# Varying an antibody interface with peroxiredoxin-2

The starting design was an antibody Fv that sat against peroxiredoxin-2 using loops from both its heavy and light chains.

Target sequence: MAAGNAHIGKPAPDFQATAVVEGAFKEVKLSDYRGKYVVLFFYPLDFTFVCPTEIIAFSEHAEDFRKLGCEVLGVSVDSQFTHLAWINTPRKEGGLGPLNIPLLADVSRNLSHDYGVLKKDEGIAYSLSRWLEARQ

Starting design: VH: QVQLVQSGAEVKKPGASVKVSCKASGYNITDYAINWMRQAPGQGLEWMGWIYPIYGFATYADKFQGRVTFTLDTSISTAYMELSRLRSDDTAVYYCARGTGRYPNVFEYWGQGTLVTVSS VL: DVVMTQSPLSLPVTLGQPASISCRSSQSLQTYSGNNKLHWYLQKPGQSPQLLIYLASKRASGVPDRFSGSGSGTDFTLKISRVEAEDVGVYYCMQLFQLPYTFGQGTKLEIK

Residues are numbered sequentially along each chain. Heavy CDR-H2 lay over target S79, F81, T82 and L84, while CDR-H3 met the target strand at A24 and F25. Light CDR-L1 reached target E22 and the P98–N100 loop, and CDR-L3 gathered around target N88. All structures and binding effects described here were computed, and experiments would be needed to confirm them.

## 1. Heavy Y52→L

Heavy Y52→L was predicted to destabilize the complex. The CDR-H2 tyrosine had rested against target F81, a contact leucine may have failed to replace. The candidate could not be placed reliably, and the starting design was kept.

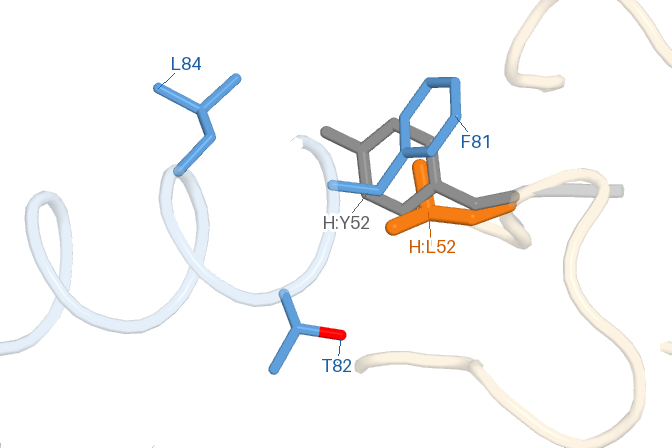
Heavy Y52→L is overlaid on the earlier pose, with the old side chain gray, the new one orange, and target F81, T82 and L84 blue. These views use one predicted model apiece and draw its polar contacts as dashes; some don't hold up in repeat predictions, and the text doesn't count them.

## 2. Heavy Y103→W

Heavy Y103→W was computed to be unfavorable. In CDR-H3, the tyrosine had lain against target A24. The larger indole may have fitted poorly beside that strand, although its position was uncertain.

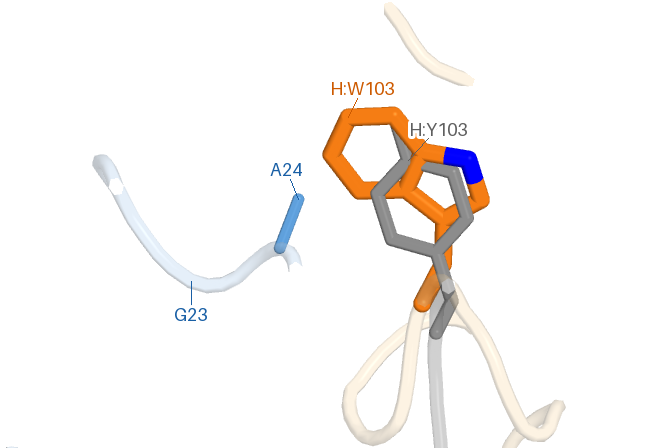
Heavy Y103→W is shown beside target G23 and A24.

## 3. Light Y32→S

With light Y32→S, predicted affinity fell. This CDR-L1 tyrosine had covered target P98, L99 and N100. No dependable arrangement emerged for serine, which was probably too small to cover the same stretch of loop.

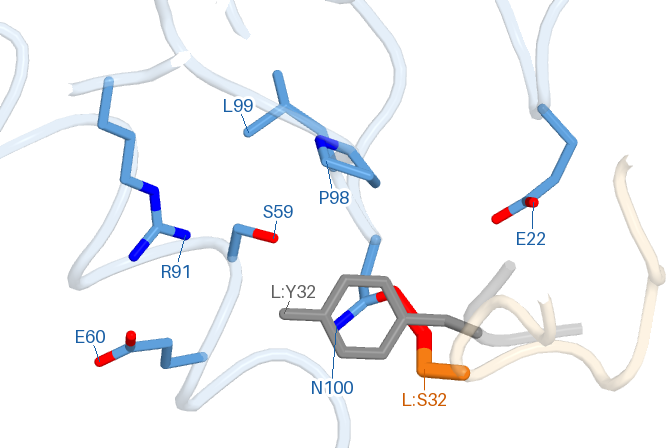
Light Y32→S is shown with target residues including E22, P98, L99 and N100.

## 4. Light L99→F

Light L99→F was predicted to stabilize the complex. At this CDR-L3 position, both residues packed against target A85 and N88 and shared a main-chain hydrogen bond with N88. The broader ring may have covered the helix more fully, although light Q98 lost contact with target P90. This candidate became the best design so far.

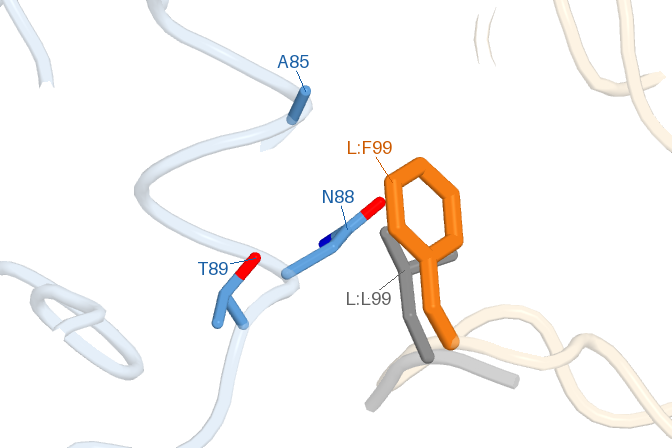
Light L99→F is shown near target A85, N88 and T89.

## 5. Heavy Y55→I + light Y32→W

Heavy Y55→I + light Y32→W was predicted to be harmful relative to candidate 4. Heavy Y55 had contacted target S79 and V107, whereas isoleucine only grazed T82. Light W32 kept target N100 and reached E63, but gave up the tyrosine's packing with P98 and L99 and its backbone hydrogen bond to E22. Either mutation could have accounted for the decline, and neither was retained.

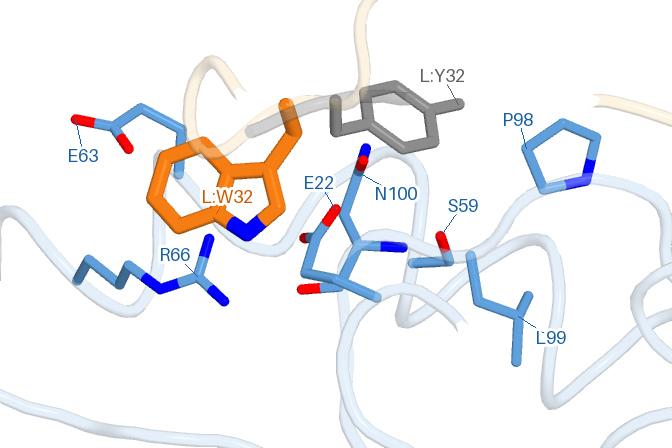
Light Y32→W is shown with target residues including E22, E63, P98 and N100.

## 6. Heavy W50→Y

Heavy W50→Y made predicted affinity fall sharply. In the best design so far, this CDR-H2 tryptophan lay against target F81 and L84. A smaller ring bearing a polar hydroxyl plausibly suited that hydrophobic patch poorly, but the modelled complex was too uncertain to confirm this.

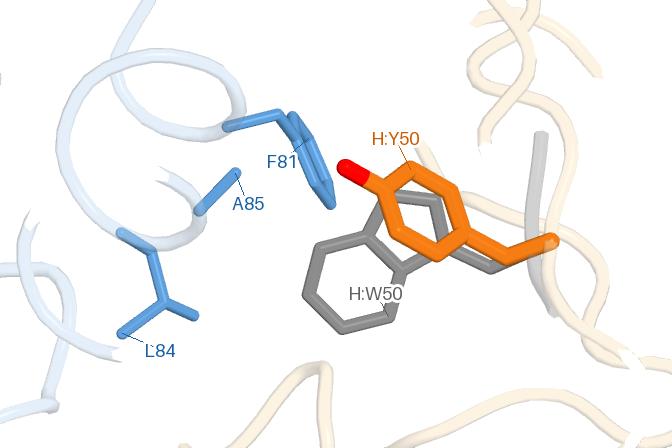
Heavy W50→Y is overlaid on the earlier pose beside target F81, L84 and A85.

## 7. Light Y32→R + light F99→L

Light Y32→R + light F99→L was computed to be strongly unfavorable. The first mutation replaced the ring on the target's P98–N100 loop with a flexible, charged chain, and the second undid candidate 4. Both may have contributed, though no reliable new contacts could be assigned.

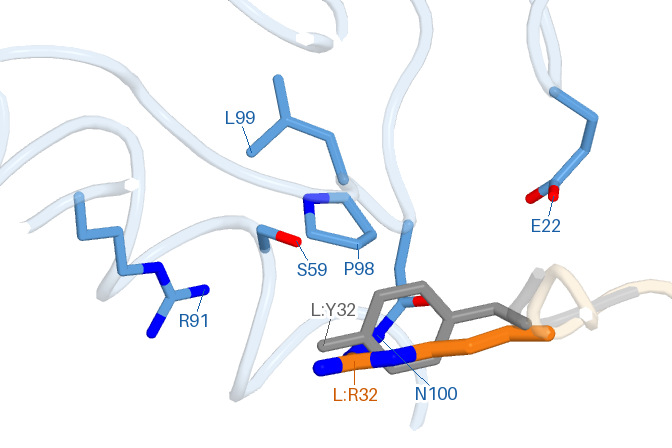
Light Y32→R is shown with target residues including E22, P98, L99 and N100.

## 8. Heavy W50→R

Heavy W50→R was predicted to destabilize the complex severely. Its geometry remained unresolved, but exchanging an indole for a charged group beside target F81 and L84 would likely have sacrificed nonpolar packing.

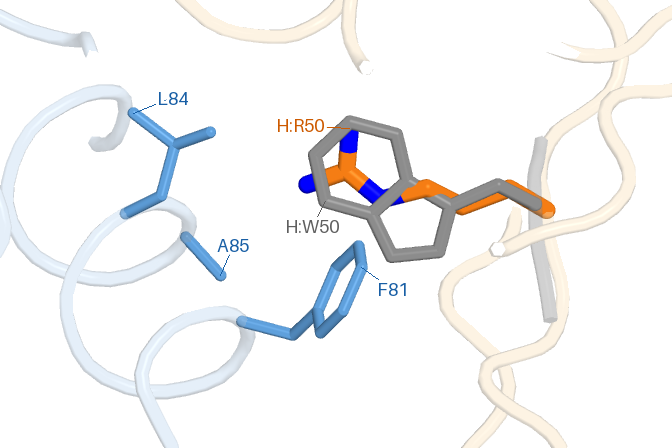
Heavy W50→R is overlaid on the earlier pose near target F81, L84 and A85.

## 9. Heavy A33→M + heavy P104→L

For heavy A33→M + heavy P104→L, predicted affinity fell steeply. Heavy A33 in CDR-H1 had touched target F81, while heavy P104 in CDR-H3 had nestled against target F25 and L84. Both replacements were hydrophobic but larger, suggesting crowding or a changed loop shape. The candidate had no trustworthy placement, and the two effects could not be separated.

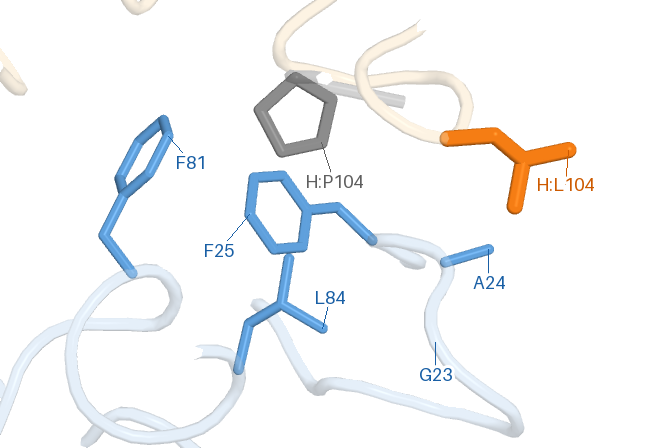
Heavy P104→L is overlaid on the earlier pose with target residues including F25, F81 and L84.

## 10. Heavy P104→W

Heavy P104→W was predicted to be very harmful. Proline had bridged target F25 and L84 with a compact ring that also restricts the backbone. Tryptophan may have been too bulky or left CDR-H3 less organized, though its contacts could not be established.

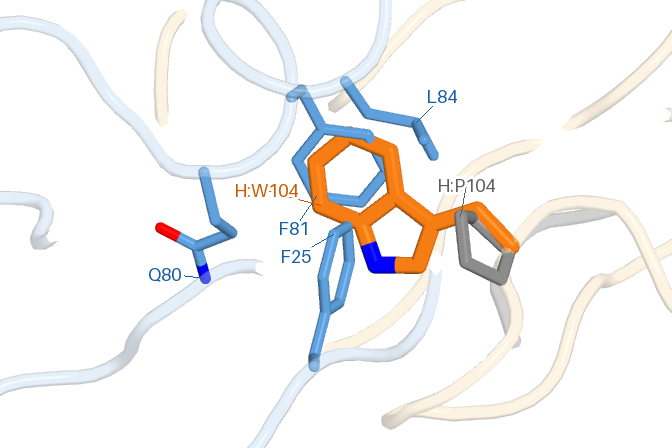
Heavy P104→W is overlaid on the earlier pose beside target F25, Q80, F81 and L84.

## 11. Heavy W50→A + heavy P104→W

Heavy W50→A + heavy P104→W was computed to be highly unfavorable. Both original residues had contacted target L84, and removing bulk at one position did not compensate for adding it at the other. No convincing binding arrangement emerged, and candidate 4 remained the best design so far.

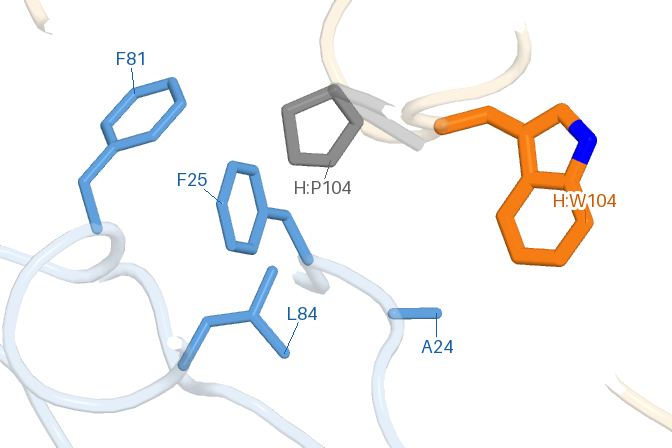
Heavy P104→W is overlaid on the earlier pose near target A24, F25, F81 and L84.

## 12. Light L96→D

With light L96→D, predicted affinity rose. Both residues at this CDR-L3 position only brushed target N88, so direct contacts did not explain the gain. Elsewhere, heavy Y52 gained packing with target T82 and light T31 with target E22, while light K37 moved its hydrogen bond from the backbone of target E22 to that of G23. The mutation was carried forward alongside light F99.

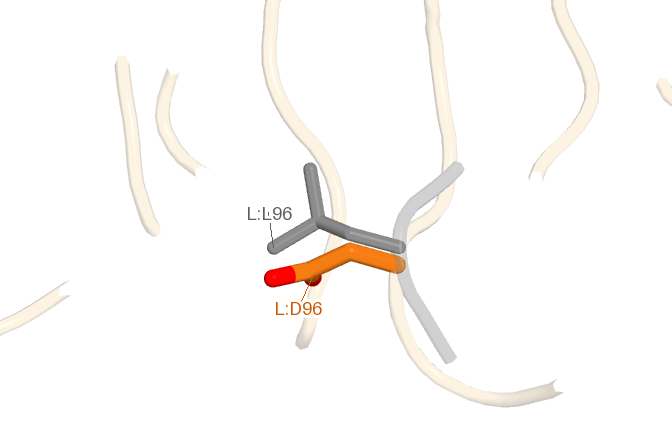
Light L96→D is shown with no target residue close enough to be drawn.

## 13. Heavy Y52→D + light K37→F

Heavy Y52→D + light K37→F was predicted to stabilize the complex greatly. Aspartate preserved the tyrosine's contact with target F81 and hydrogen bond to T82, and added a hydrogen bond to S79. A short carboxylate can accept bonds from both hydroxyls, which the leucine of candidate 1 could not. Nearby, heavy I54 gained contact with target F81, and heavy Y55 with target D78 and the V77 backbone.

In CDR-L1, phenylalanine replaced lysine's hydrogen bond to target G23 with packing, perhaps because glycine leaves its backbone accessible to a ring. Neither mutation was tested alone, so the credit could not be divided. Both entered the best design so far.

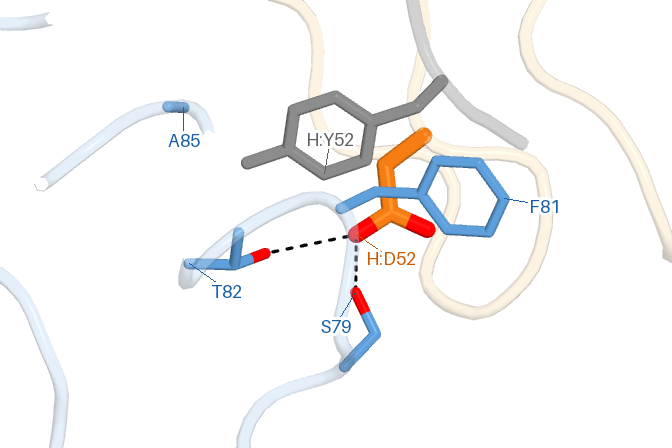
Heavy Y52→D is shown with target S79, F81, T82 and A85.

## 14. Light T31→I

Light T31→I was predicted to be harmless but offered no advantage. Isoleucine kept the packing against target E22 and lost threonine's hydrogen bond. That bond may have been dispensable because light S33 also bonded to the glutamate. Threonine was retained.

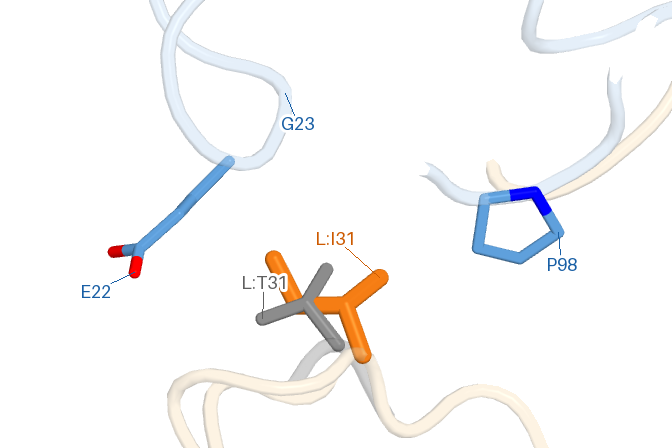
Light T31→I is shown near target E22, G23 and P98.

## 15. Heavy W50→F + heavy R102→Y

Heavy W50→F + heavy R102→Y left predicted affinity about unchanged. Phenylalanine kept contact with target A85 but lost F81 and L84. Its tolerance, unlike tyrosine's, suggested a preference for a ring without a hydroxyl, although the surrounding design also differed. Heavy Y102 preserved arginine's main-chain hydrogen bond to target F25, a bond that does not involve the side chain. The pair was not adopted.

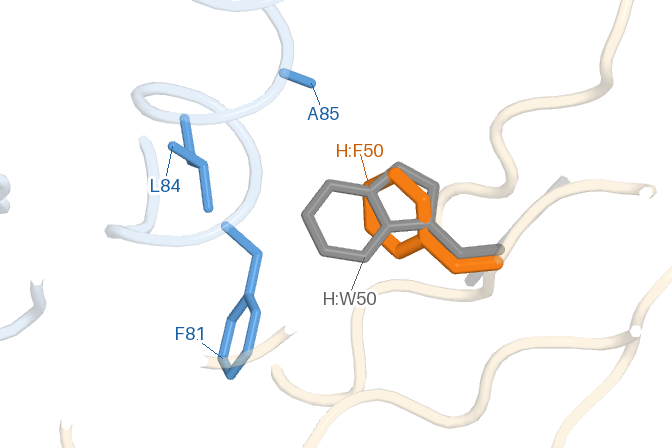
Heavy W50→F is shown beside target F81, L84 and A85.

## 16. Heavy P53→G

Heavy P53→G was computed to be roughly neutral. Glycine lost proline's contact with target F81, while heavy W50 lost target L84 and heavy D52 its hydrogen bond to target T82. New packing of heavy F57 against target T82 and A85 may have offset these losses. Proline was kept.

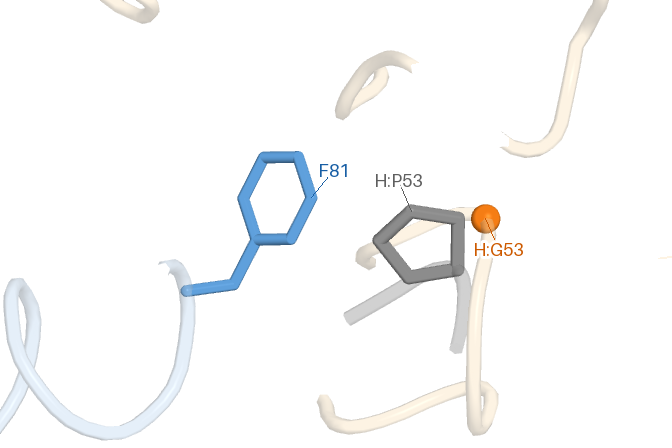
Heavy P53→G is shown next to target F81.

## What the target wants from a binder

Candidate 13 was the best overall, with predicted affinity far above that of the start. It carried heavy Y52→D + light K37→F + light L96→D + light L99→F.

Final design: VH: QVQLVQSGAEVKKPGASVKVSCKASGYNITDYAINWMRQAPGQGLEWMGWIDPIYGFATYADKFQGRVTFTLDTSISTAYMELSRLRSDDTAVYYCARGTGRYPNVFEYWGQGTLVTVSS VL: DVVMTQSPLSLPVTLGQPASISCRSSQSLQTYSGNNFLHWYLQKPGQSPQLLIYLASKRASGVPDRFSGSGSGTDFTLKISRVEAEDVGVYYCMQDFQFPYTFGQGTKLEIK

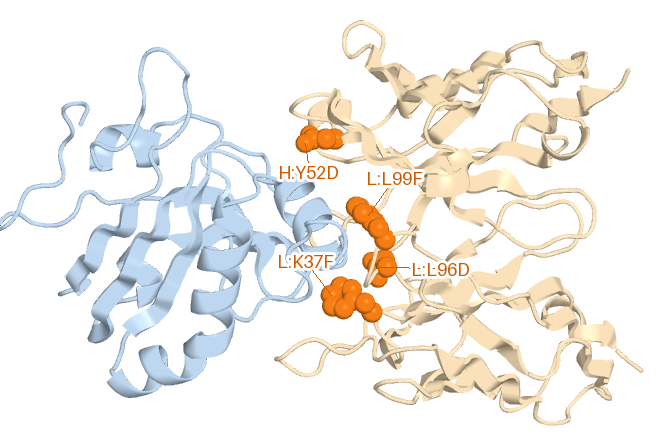
The final complex is shown with the target pale blue, the binder pale orange, and side chains that differ from the start as orange spheres.

In the confidently modelled final interface, heavy A33, W50, P53, I54 and P104 enclosed the target's F81–L84 patch. The predictions favored tryptophan at heavy 50, with phenylalanine a possible alternative, and compact proline at heavy 104. At the patch's polar edge, they favored a short hydrogen-bond acceptor at heavy 52, assessed only together with phenylalanine at light 37.

Around this center, the predictions favored phenylalanine at light 99 against target A85 and N88, tyrosine at light 32 across the target's P98–N100 loop, and tyrosine at heavy 103 against target A24. Aspartate was preferred at light 96 for reasons that remained unclear. They argued against tyrosine or arginine at heavy 50, leucine at heavy 52, extra bulk at heavy 103 or 104, and giving up the tyrosine at light 32.